Q: The target is the archaeal phosphoribosylformylglycinamidine synthase subunit PurS: MKKFRVEVILKCKRAARDPEGETIRENLLLVHGFKNVESIRTGKYLEFIVKANDVEEAMKEVYRALNELRIFNPVIHELKVSVE

The starting antibody Fv, numbered sequentially along its heavy (HC) and light (LC) chains, is: VH: QVQLLESGGKLVKPGGSLRLSCAASGFTFVDYLDIWIRQAPGKGLEWISYILVGSDNSIYADSLMGRFTISRDNAKNSLYLQMNSLRTEDTAVYYCARAFTEPSDSSSGWYYYYHWGQGTLVTVSS VL: DIVMTQSPLSLPVTPGEPASISCRSSQSLKKLEFTYQMEWYLQKPGQSPQLLIYLIFNRASGVPDRFSGSGSGTDFTLKISRVEAEDAGVYYCMQEYDDPYTFGGGTKVEIK

In silico complex, binder last:
Amino acid sequence: MKKFRVEVILKCKRAARDPEGETIRENLLLVHGFKNVESIRTGKYLEFIVKANDVEEAMKEVYRALNELRIFNPVIHELKVSVE
Amino acid sequence: QVQLLESGGKLVKPGGSLRLSCAASGFTFVDYLDIWIRQAPGKGLEWISYILVGSDNSIYADSLMGRFTISRDNAKNSLYLQMNSLRTEDTAVYYCARAFTEPSDSSSGWYYYYHWGQGTLVTVSS
Amino acid sequence: DIVMTQSPLSLPVTPGEPASISCRSSQSLKKLEFTYQMEWYLQKPGQSPQLLIYLIFNRASGVPDRFSGSGSGTDFTLKISRVEAEDAGVYYCMQEYDDPYTFGGGTKVEIK
């Protein structure tokens, strides 16, 4: 087996509101004069170090963890994934 | 389980307007996507728009050149597509769909569902 | 827009034989980037599409285990281990990675 680094950025879909991003923009940036910033979106970074035989196996293991622990809901979330 | 029925498809002249409806029946958990997709005769599927429902987050889908607007009425459990400035290339069967998850039980992950209506035909012709 | 290119366009298959359908995204979804947000749909003649595979690997409820999905990066595959007559129709892949969401052009599976 090899070690893979699976980097995941979890965010809400573009259709969903992002209250944390809205608060940062409205209560911090706009108040301090950063008026040209039209939107801020936030997300979570997760780094998995996974033992697997290949990339696809590593991706399946990460998916299993995210789904079974209900961290990722494909209806409301999206993921950006990088594997090394 | 969830059933979706589109209505409102008919013959419309170029430049006209039309509002499609999609009536949903059956129970859906708190969060789901309501979606419009179309299929021109003899062609493939084309995604149009969606609304995320149930989290108080509603975003209007980008319409082609600002001509289409998605909306919903929660009390009637209904989805709408307002189409303006219609063109002959908008001729298609229009489907609504609903994507949602259900917990498998309280200790497991999600099952994913994507239900389609039967479609309604819109014809744009002189 | 991300273009999803399916191959083959048409796939005649003898019942009981395996079938394989490819889908490739036009963007290398940024260097070394992958997505789970890929689905496969089947549209049987005269019917609305139905979900077969979600998030690359997962069979939808009620889908027989002869269907499987795989892929990474920009290359995705749907396999049918033993084709049955009821599997005839047009198969579509779809990406939900980036707006606007897009379907592949379709692969028509015909039973010989």
């Amino acid at each position: 087996m090899k070690k893979f680094r699976v980097e995941v950025i979890l965010k809400c879909k573009r259709a969903a509101r992002d209250p944390e991003g809205e608060t940062i923009r409205e209560n911090l940036l706009l108040v301090h004069g950063f008026k040209n910033v039209e939107s801020i979106r936030t997300g979570k970074y997760l780094e998995f170090i996974v033992k697997a035989n290949d990339v696809e196996e590593a991706m399946k293991e990460v998916y299993r963890a995210l789904n079974e622990l209900r961290i990722f809901n494909p209806v409301i979330h999206e993921l950006k994934v990088s594997v090394e | 389980q969830v059933q979706l029925l589109e209505s409102g498809g008919k013959l419309v002249k170029p430049g006209g307007s039309l509002r499609l409806s999609c009536a949903a029946s059956g129970f859906t958990f708190v969060d789901y996507l309501d979606i419009w997709i179309r299929q021109a005769p003899g062609k493939g599927l084309e995604w149009i728009s969606y609304i995320l429902v149930g989290s108080d987050n509603s975003i209007y889908a980008d319409s082609l050149m600002g001509r289409f607007t998605i909306s919903r009425d929660n009390a009637k459990n209904s989805l709408y597509l307002q189409m303006n400035s219609l063109r002959t290339e908008d001729t298609a069967v229009y489907y609504c769909a609903r994507a949602f998850t259900e917990p498998s039980d309280s200790s497991s992950g999600w099952y994913y569902y994507y239900h389609w209506g039967q479609g309604t035909l819109v014809t744009v012709s002189s | 827009d991300i273009v999803m290119t399916q191959s083959p366009l048409s796939l005649p298959v003898t019942p009981g034989e395996p079938a394989s359908i490819s889908c490739r995204s036009s963007q290398s979804l940024k260097k070394l980037e992958f997505t789970y947000q890929m689905e496969w749909y089947l549209q049987k003649p005269g019917q609305s599409p139905q979900l077969l595979i979600y998030l690359i690997f997962n069979r939808a409820s009620g889908v027989p285990d002869r269907f499987s999905g795989s892929g990474s990066g920009t290359d995705f595959t749907l396999k049918i281990s033993r084709v049955e007559a009821e599997d005839a129709g047009v198969y579509y892949c779809m990406q939900e990675y980036d707006d606007p969401y897009t379907f592949g052009g379709g692969t028509k599976v015909e039973i010989k």

A: All structures and binding effects here are model predictions, not experimental findings.

Q: The first step makes HC L52→I, HC V53→S and HC N57→T in CDR-H2, with LC Y36→A in CDR-L1. HC L52 contacts the target's A16, HC N57 grazes A15, and HC V53 has no steady partner. LC Y36 lies against M59, Y63, L79 and V81. What happens?

A: It ranks higher and becomes the parent. HC I52 reaches K13, A15, A16 and I76, and HC T57 rests on A15. LC A36 keeps L79 and V81, and its backbone hydrogen-bonds to Y63. Beta-branched side chains may fit this target loop better, though no change is isolated.

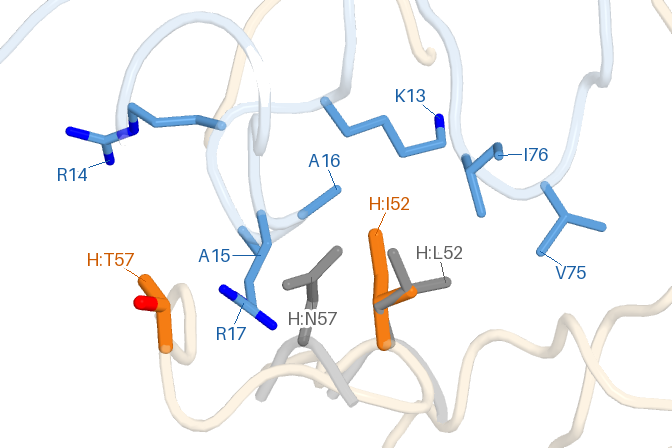
HC L52→I and HC N57→T near K13, A15, A16 and I76, with old side chains gray, new ones orange and target residues blue. These views use one predicted model apiece and draw its polar contacts as dashes; a bond that most other predictions lack is treated as absent in the text.

Q: Next come HC G109→L, HC W110→S, LC K31→H and LC F34→I. In CDR-H3, HC W110 contacts N67, R70, F72 and N73. LC F34 covers V55, M59 and V83 and pairs backbones with V81. The other two make only glancing contact.

A: The predicted effect is negative, so the parent stays. HC S110 only brushes N67, and LC I34 loses both packing and backbone pairing. Either loss could be responsible.

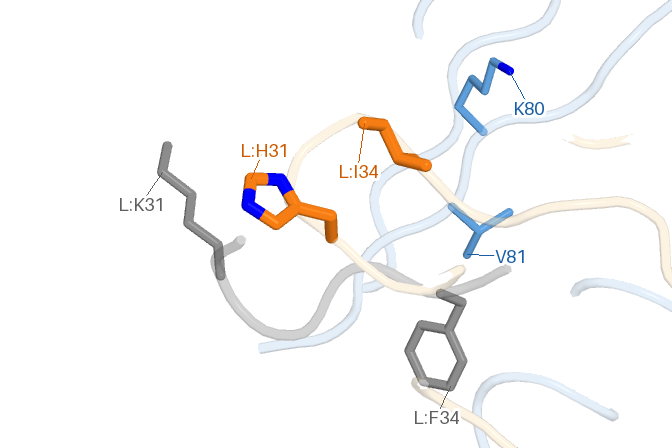
LC F34→I and LC K31→H near K80 and V81, with the old binder laid onto the new pose.

Q: What about HC G54→A, HC I59→F and LC F57→I? HC G54 skims R17, HC I59 contacts R14 and A15, and LC F57 in CDR-L2 lies along helix residues E56, M59, K60 and Y63.

A: It ranks far lower, with no reliable binding pose. Crowding in CDR-H2 or losing the ring against the helix are possible causes.

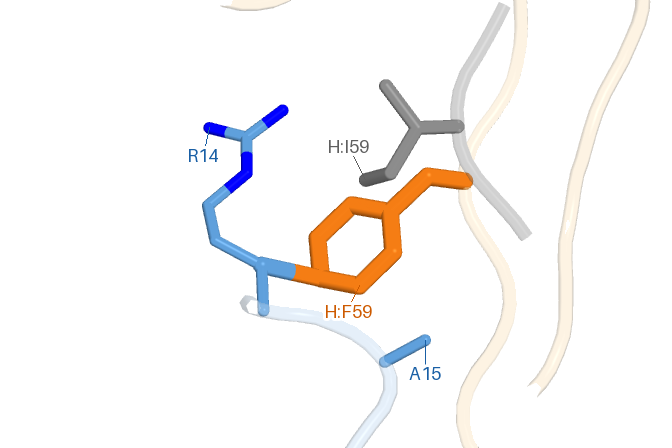
HC I59→F beside R14 and A15.

Q: And LC Q37→Y, LC Y97→E and LC D99→E? LC Q37 hydrogen-bonds to the L79 backbone. In CDR-L3, LC Y97 rests on K80 and LC D99 forms a salt bridge with R14.

A: Predicted affinity is lower, and the pose shifts. LC Y37 finds K13, P74 and H77, but neither glutamate holds a partner. Keeping the charge at LC 99 does not preserve the bridge here, perhaps because geometry also matters.

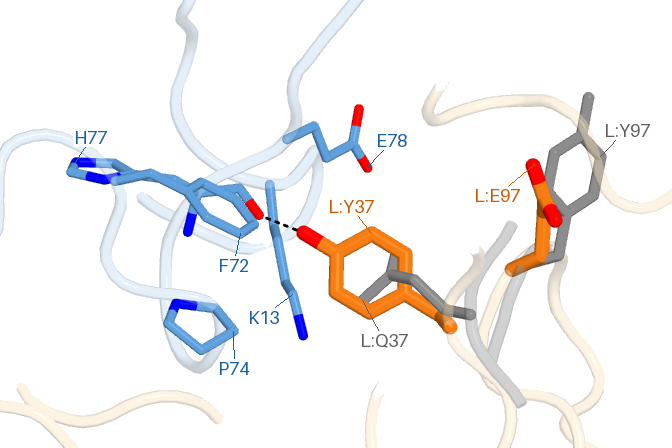
LC Q37→Y and LC Y97→E near K13, P74, H77 and E78, with the old binder laid onto the new pose.

Q: How does LC F34→T fare alone, replacing the ring on V55, M59 and V83?

A: It is predicted to be beneficial and is carried forward. LC T34 keeps M59 and the V81 backbone pairing that the isoleucine variant lost. That pairing may matter more than bulk, but the contacts do not explain the gain.

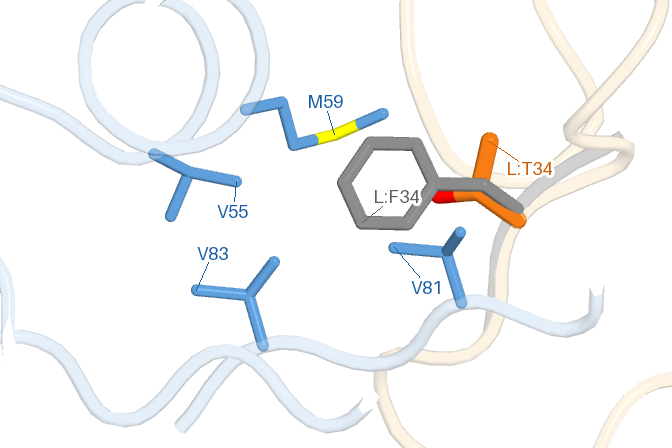
LC F34→T among V55, M59, V81 and V83.

Q: Now take HC L33→F, HC W110→L, LC L55→V and LC Y101→R. HC L33 grazes V75, HC W110 holds N67 and R70, LC L55 contacts Y63 and F72, and LC Y101 hydrogen-bonds to K13.

A: The predicted effect is strongly negative, and no credible pose emerges. Arginine near K13 could be repelled, and the smaller side chains could leave gaps.

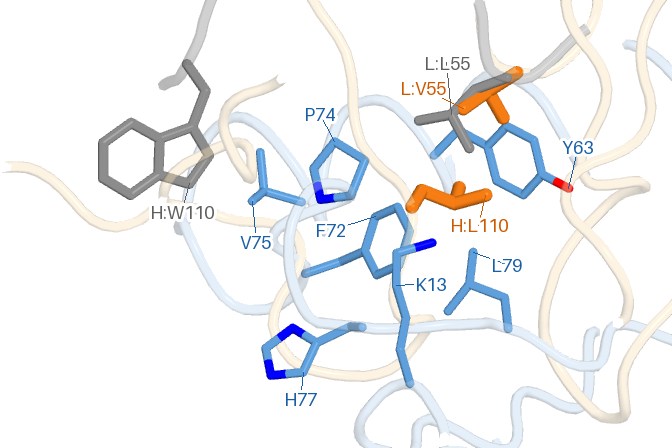
HC W110→L and LC L55→V near Y63, F72 and P74, with the variant laid onto the earlier pose.

Q: What of HC D31→I, HC W110→Q, LC L32→K and LC E33→F? HC D31 touches I76, and HC W110 sits at N67 and R70. LC L32 contacts V83 and E84, pairing backbones with V83, while LC E33 skims V81 and S82.

A: The set is predicted to be about neutral and is not kept. HC Q110 hydrogen-bonds to N67 and the F72 backbone. LC K32 forms salt bridges with E7 and E84, though near the positive R5, and LC F33 spreads over the target's strands. Weaker contact with I76 and the lost V83 pairing may offset these gains.

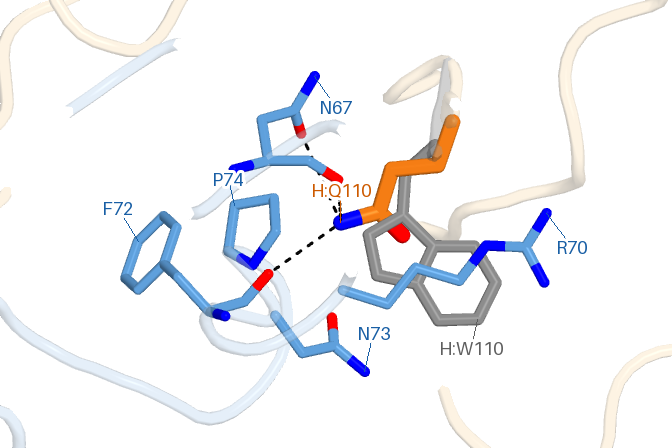
HC W110→Q beside N67, R70 and F72.

Q: Suppose the changes are HC D31→N, LC Q37→N and LC Y97→L. The old residues contact I76, E78 and L79, and K80, respectively.

A: Predicted affinity is much lower. LC L97 still meets K80, but LC N37 loses the L79 hydrogen bond, plausibly because it is shorter. HC N31 leaves I76, and LC L32 slips off V83 and E84.

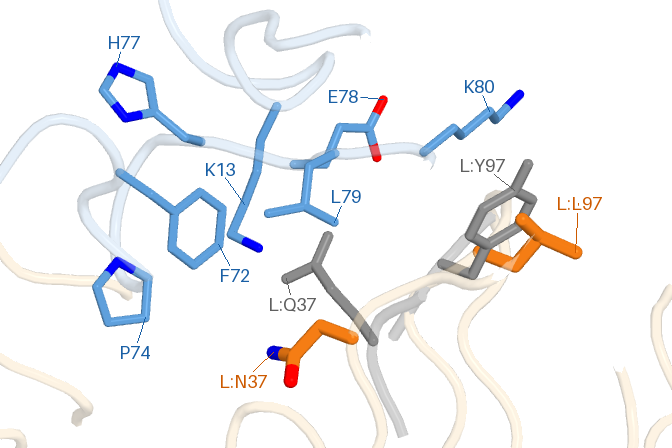
LC Q37→N and LC Y97→L near E78, L79 and K80.

Q: Another step combines HC P103→H, HC W110→Y and LC E33→L. HC P103 grazes R70, which HC W110 contacts along with N67, and LC E33 brushes V81 and S82.

A: This ranks far lower and yields no dependable pose. Removing proline while changing the tryptophan might reshape CDR-H3, but the cause is unresolved.

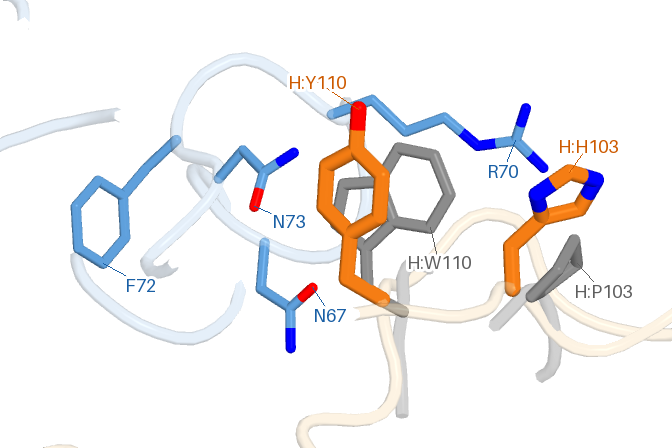
HC W110→Y and HC P103→H near N67, R70 and F72.

Q: What follows from HC S55→V, HC T101→Y and LC A36→E? HC S55 hydrogen-bonds to the A15 backbone, HC T101 skims N73, P74 and V75, and LC A36 sits against Y63, L79 and V81.

A: They are predicted to be strongly deleterious, with no trustworthy pose. Valine lacks serine's hydroxyl, and glutamate would bring charge into a hydrophobic patch. Both may contribute.

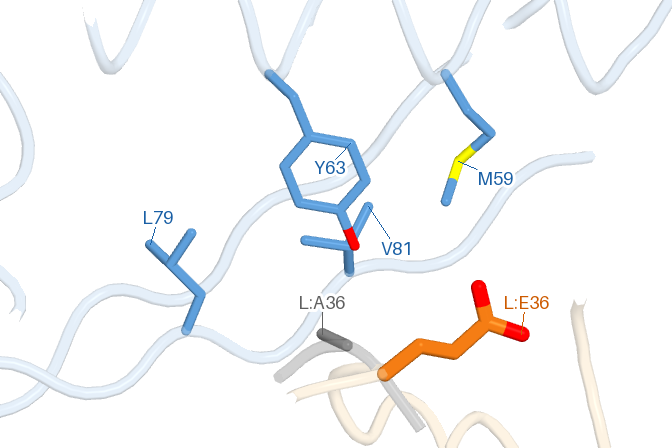
LC A36→E among M59, Y63, L79 and V81.

Q: And LC A36→L at that same patch, with HC A99→V and LC M38→L? HC A99 grazes V75, and LC M38 has no steady partner.

A: The design ranks much lower. LC L36 contacts M59 and V81 but gives up Y63 and L79, and the salt bridge between LC E96 and K13 disappears. A small residue may let CDR-L1 sit closer, though the other changes could disturb the antibody internally.

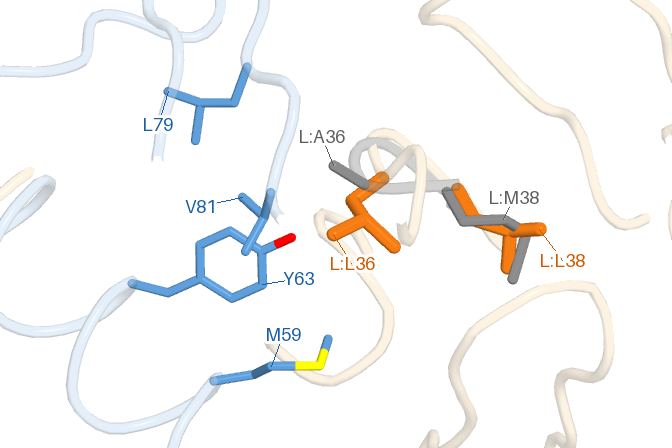
LC A36→L and LC M38→L near M59, Y63, L79 and V81.

Q: Consider HC Y32→I, HC I52→V, LC L55→F and LC E96→P. HC Y32 brushes V75, HC I52 covers K13, A15 and A16, LC L55 meets Y63 and F72, and LC E96 pairs with K13.

A: The predicted effect is large and negative. LC F55 adds L79, but both HC V52 and LC P96 lose K13, and LC L32 leaves V83 and E84. Releasing that lysine probably contributes.

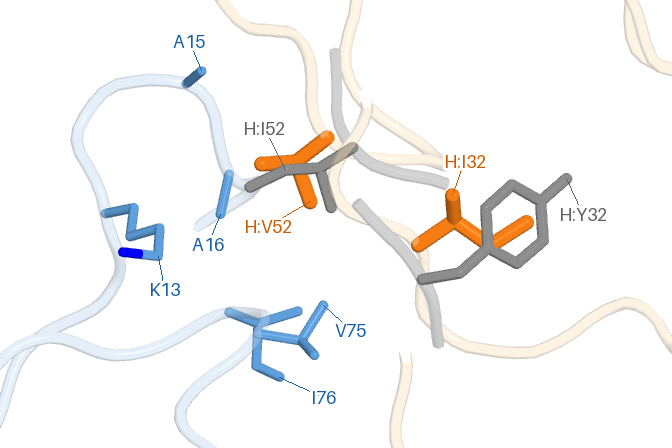
HC I52→V and HC Y32→I near K13, A15, A16 and V75.

Q: How about HC I52→L, HC Y112→R, LC F57→L and LC D99→N? The old residues contact the K13 loop, P74, the helix around K60, and R14, respectively.

A: Predicted affinity is far lower, and the pose is too uncertain to read. Removing two rings and the charge facing R14 may be too much at once.

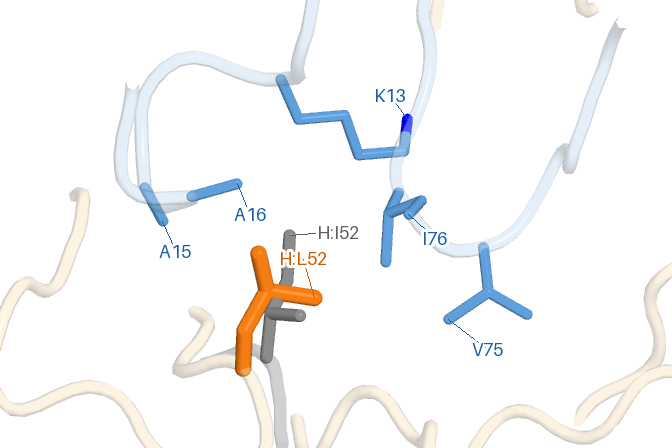
HC I52→L beside K13, A15, A16 and I76.

Q: What if LC F57→L comes with HC S55→T and HC Y112→D? Those positions meet the helix, the A15 backbone and P74, respectively.

A: This too ranks far lower. HC T55 keeps the hydrogen bond, but HC D112 loses P74, LC L57 loses E56 and M59, and LC L32 again lets go. The aromatic rings probably cover these surfaces better.

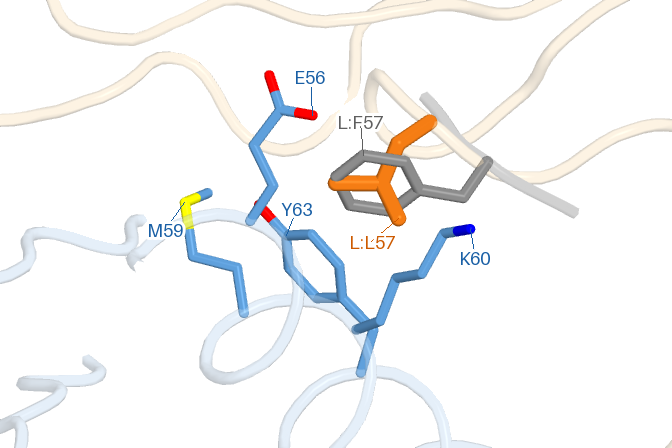
LC F57→L against E56, M59, K60 and Y63.

Q: LC L32→K and LC E33→F return, now with LC P100→L. LC L32 holds V83 and E84, LC E33 skims V81 and S82, and LC P100 has no steady partner.

A: The predicted effect is positive, making this the new parent. LC K32 forms a salt bridge with E7 despite nearby R5. LC F33 covers E7, I9, K80, V81 and S82, while LC L100 only grazes R14. LC A36 now pairs backbones with L79. Broader strand coverage is a plausible reason, though the pair was neutral alongside other changes and is never tested alone.

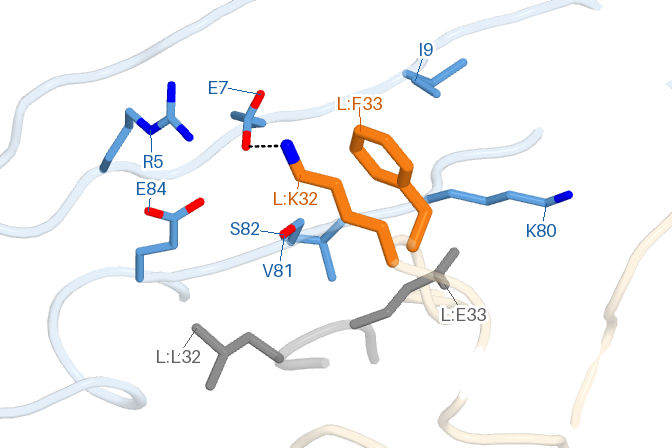
LC E33→F and LC L32→K near R5, E7, I9, K80 and S82.

Q: Which design is best overall?

A: That one, which ranks far higher than the start, with a moderately confident predicted interface: VH: QVQLLESGGKLVKPGGSLRLSCAASGFTFVDYLDIWIRQAPGKGLEWISYIISGSDTSIYADSLMGRFTISRDNAKNSLYLQMNSLRTEDTAVYYCARAFTEPSDSSSGWYYYYHWGQGTLVTVSS VL: DIVMTQSPLSLPVTPGEPASISCRSSQSLKKKFTTAQMEWYLQKPGQSPQLLIYLIFNRASGVPDRFSGSGSGTDFTLKISRVEAEDAGVYYCMQEYDDLYTFGGGTKVEIK

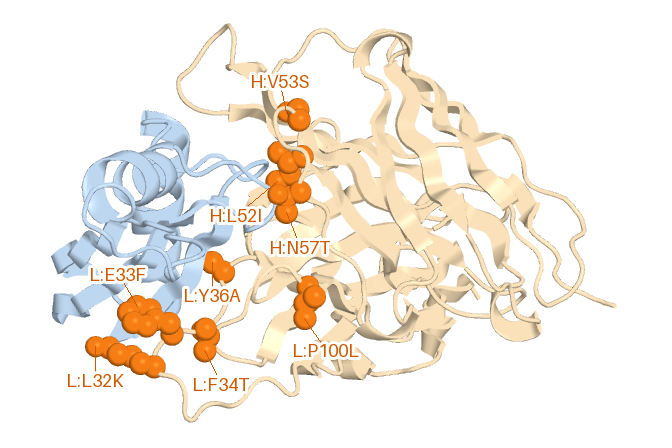
The final complex, with the target pale blue, the binder pale orange and side chains differing from the start as orange spheres.

Q: What does this target want from a binder?

A: The predictions favor a CDR-L1 that follows the target's L79 to V81 strand. Small LC T34 and LC A36 pair backbones with it, LC Q37 adds hydrogen bonds, aromatic LC F33 covers it, and positive LC K32 reaches E7.

The loop from K13 to A16 suits branched HC I52, HC T57 and HC I59, a hydroxyl at HC 55, and acidic LC E96 and LC D99 opposite K13 and R14. Rings are favored at LC F57 on the helix, HC Y112 on P74 and HC W110 near R70, although glutamine there appears in a neutral set.

The predictions argue against bulk or charge at LC 36, shortening LC Q37, removing those acids, and making LC 57 or HC 112 nonaromatic. Only LC F34→T is tested alone, so the other preferences are inferences from grouped changes.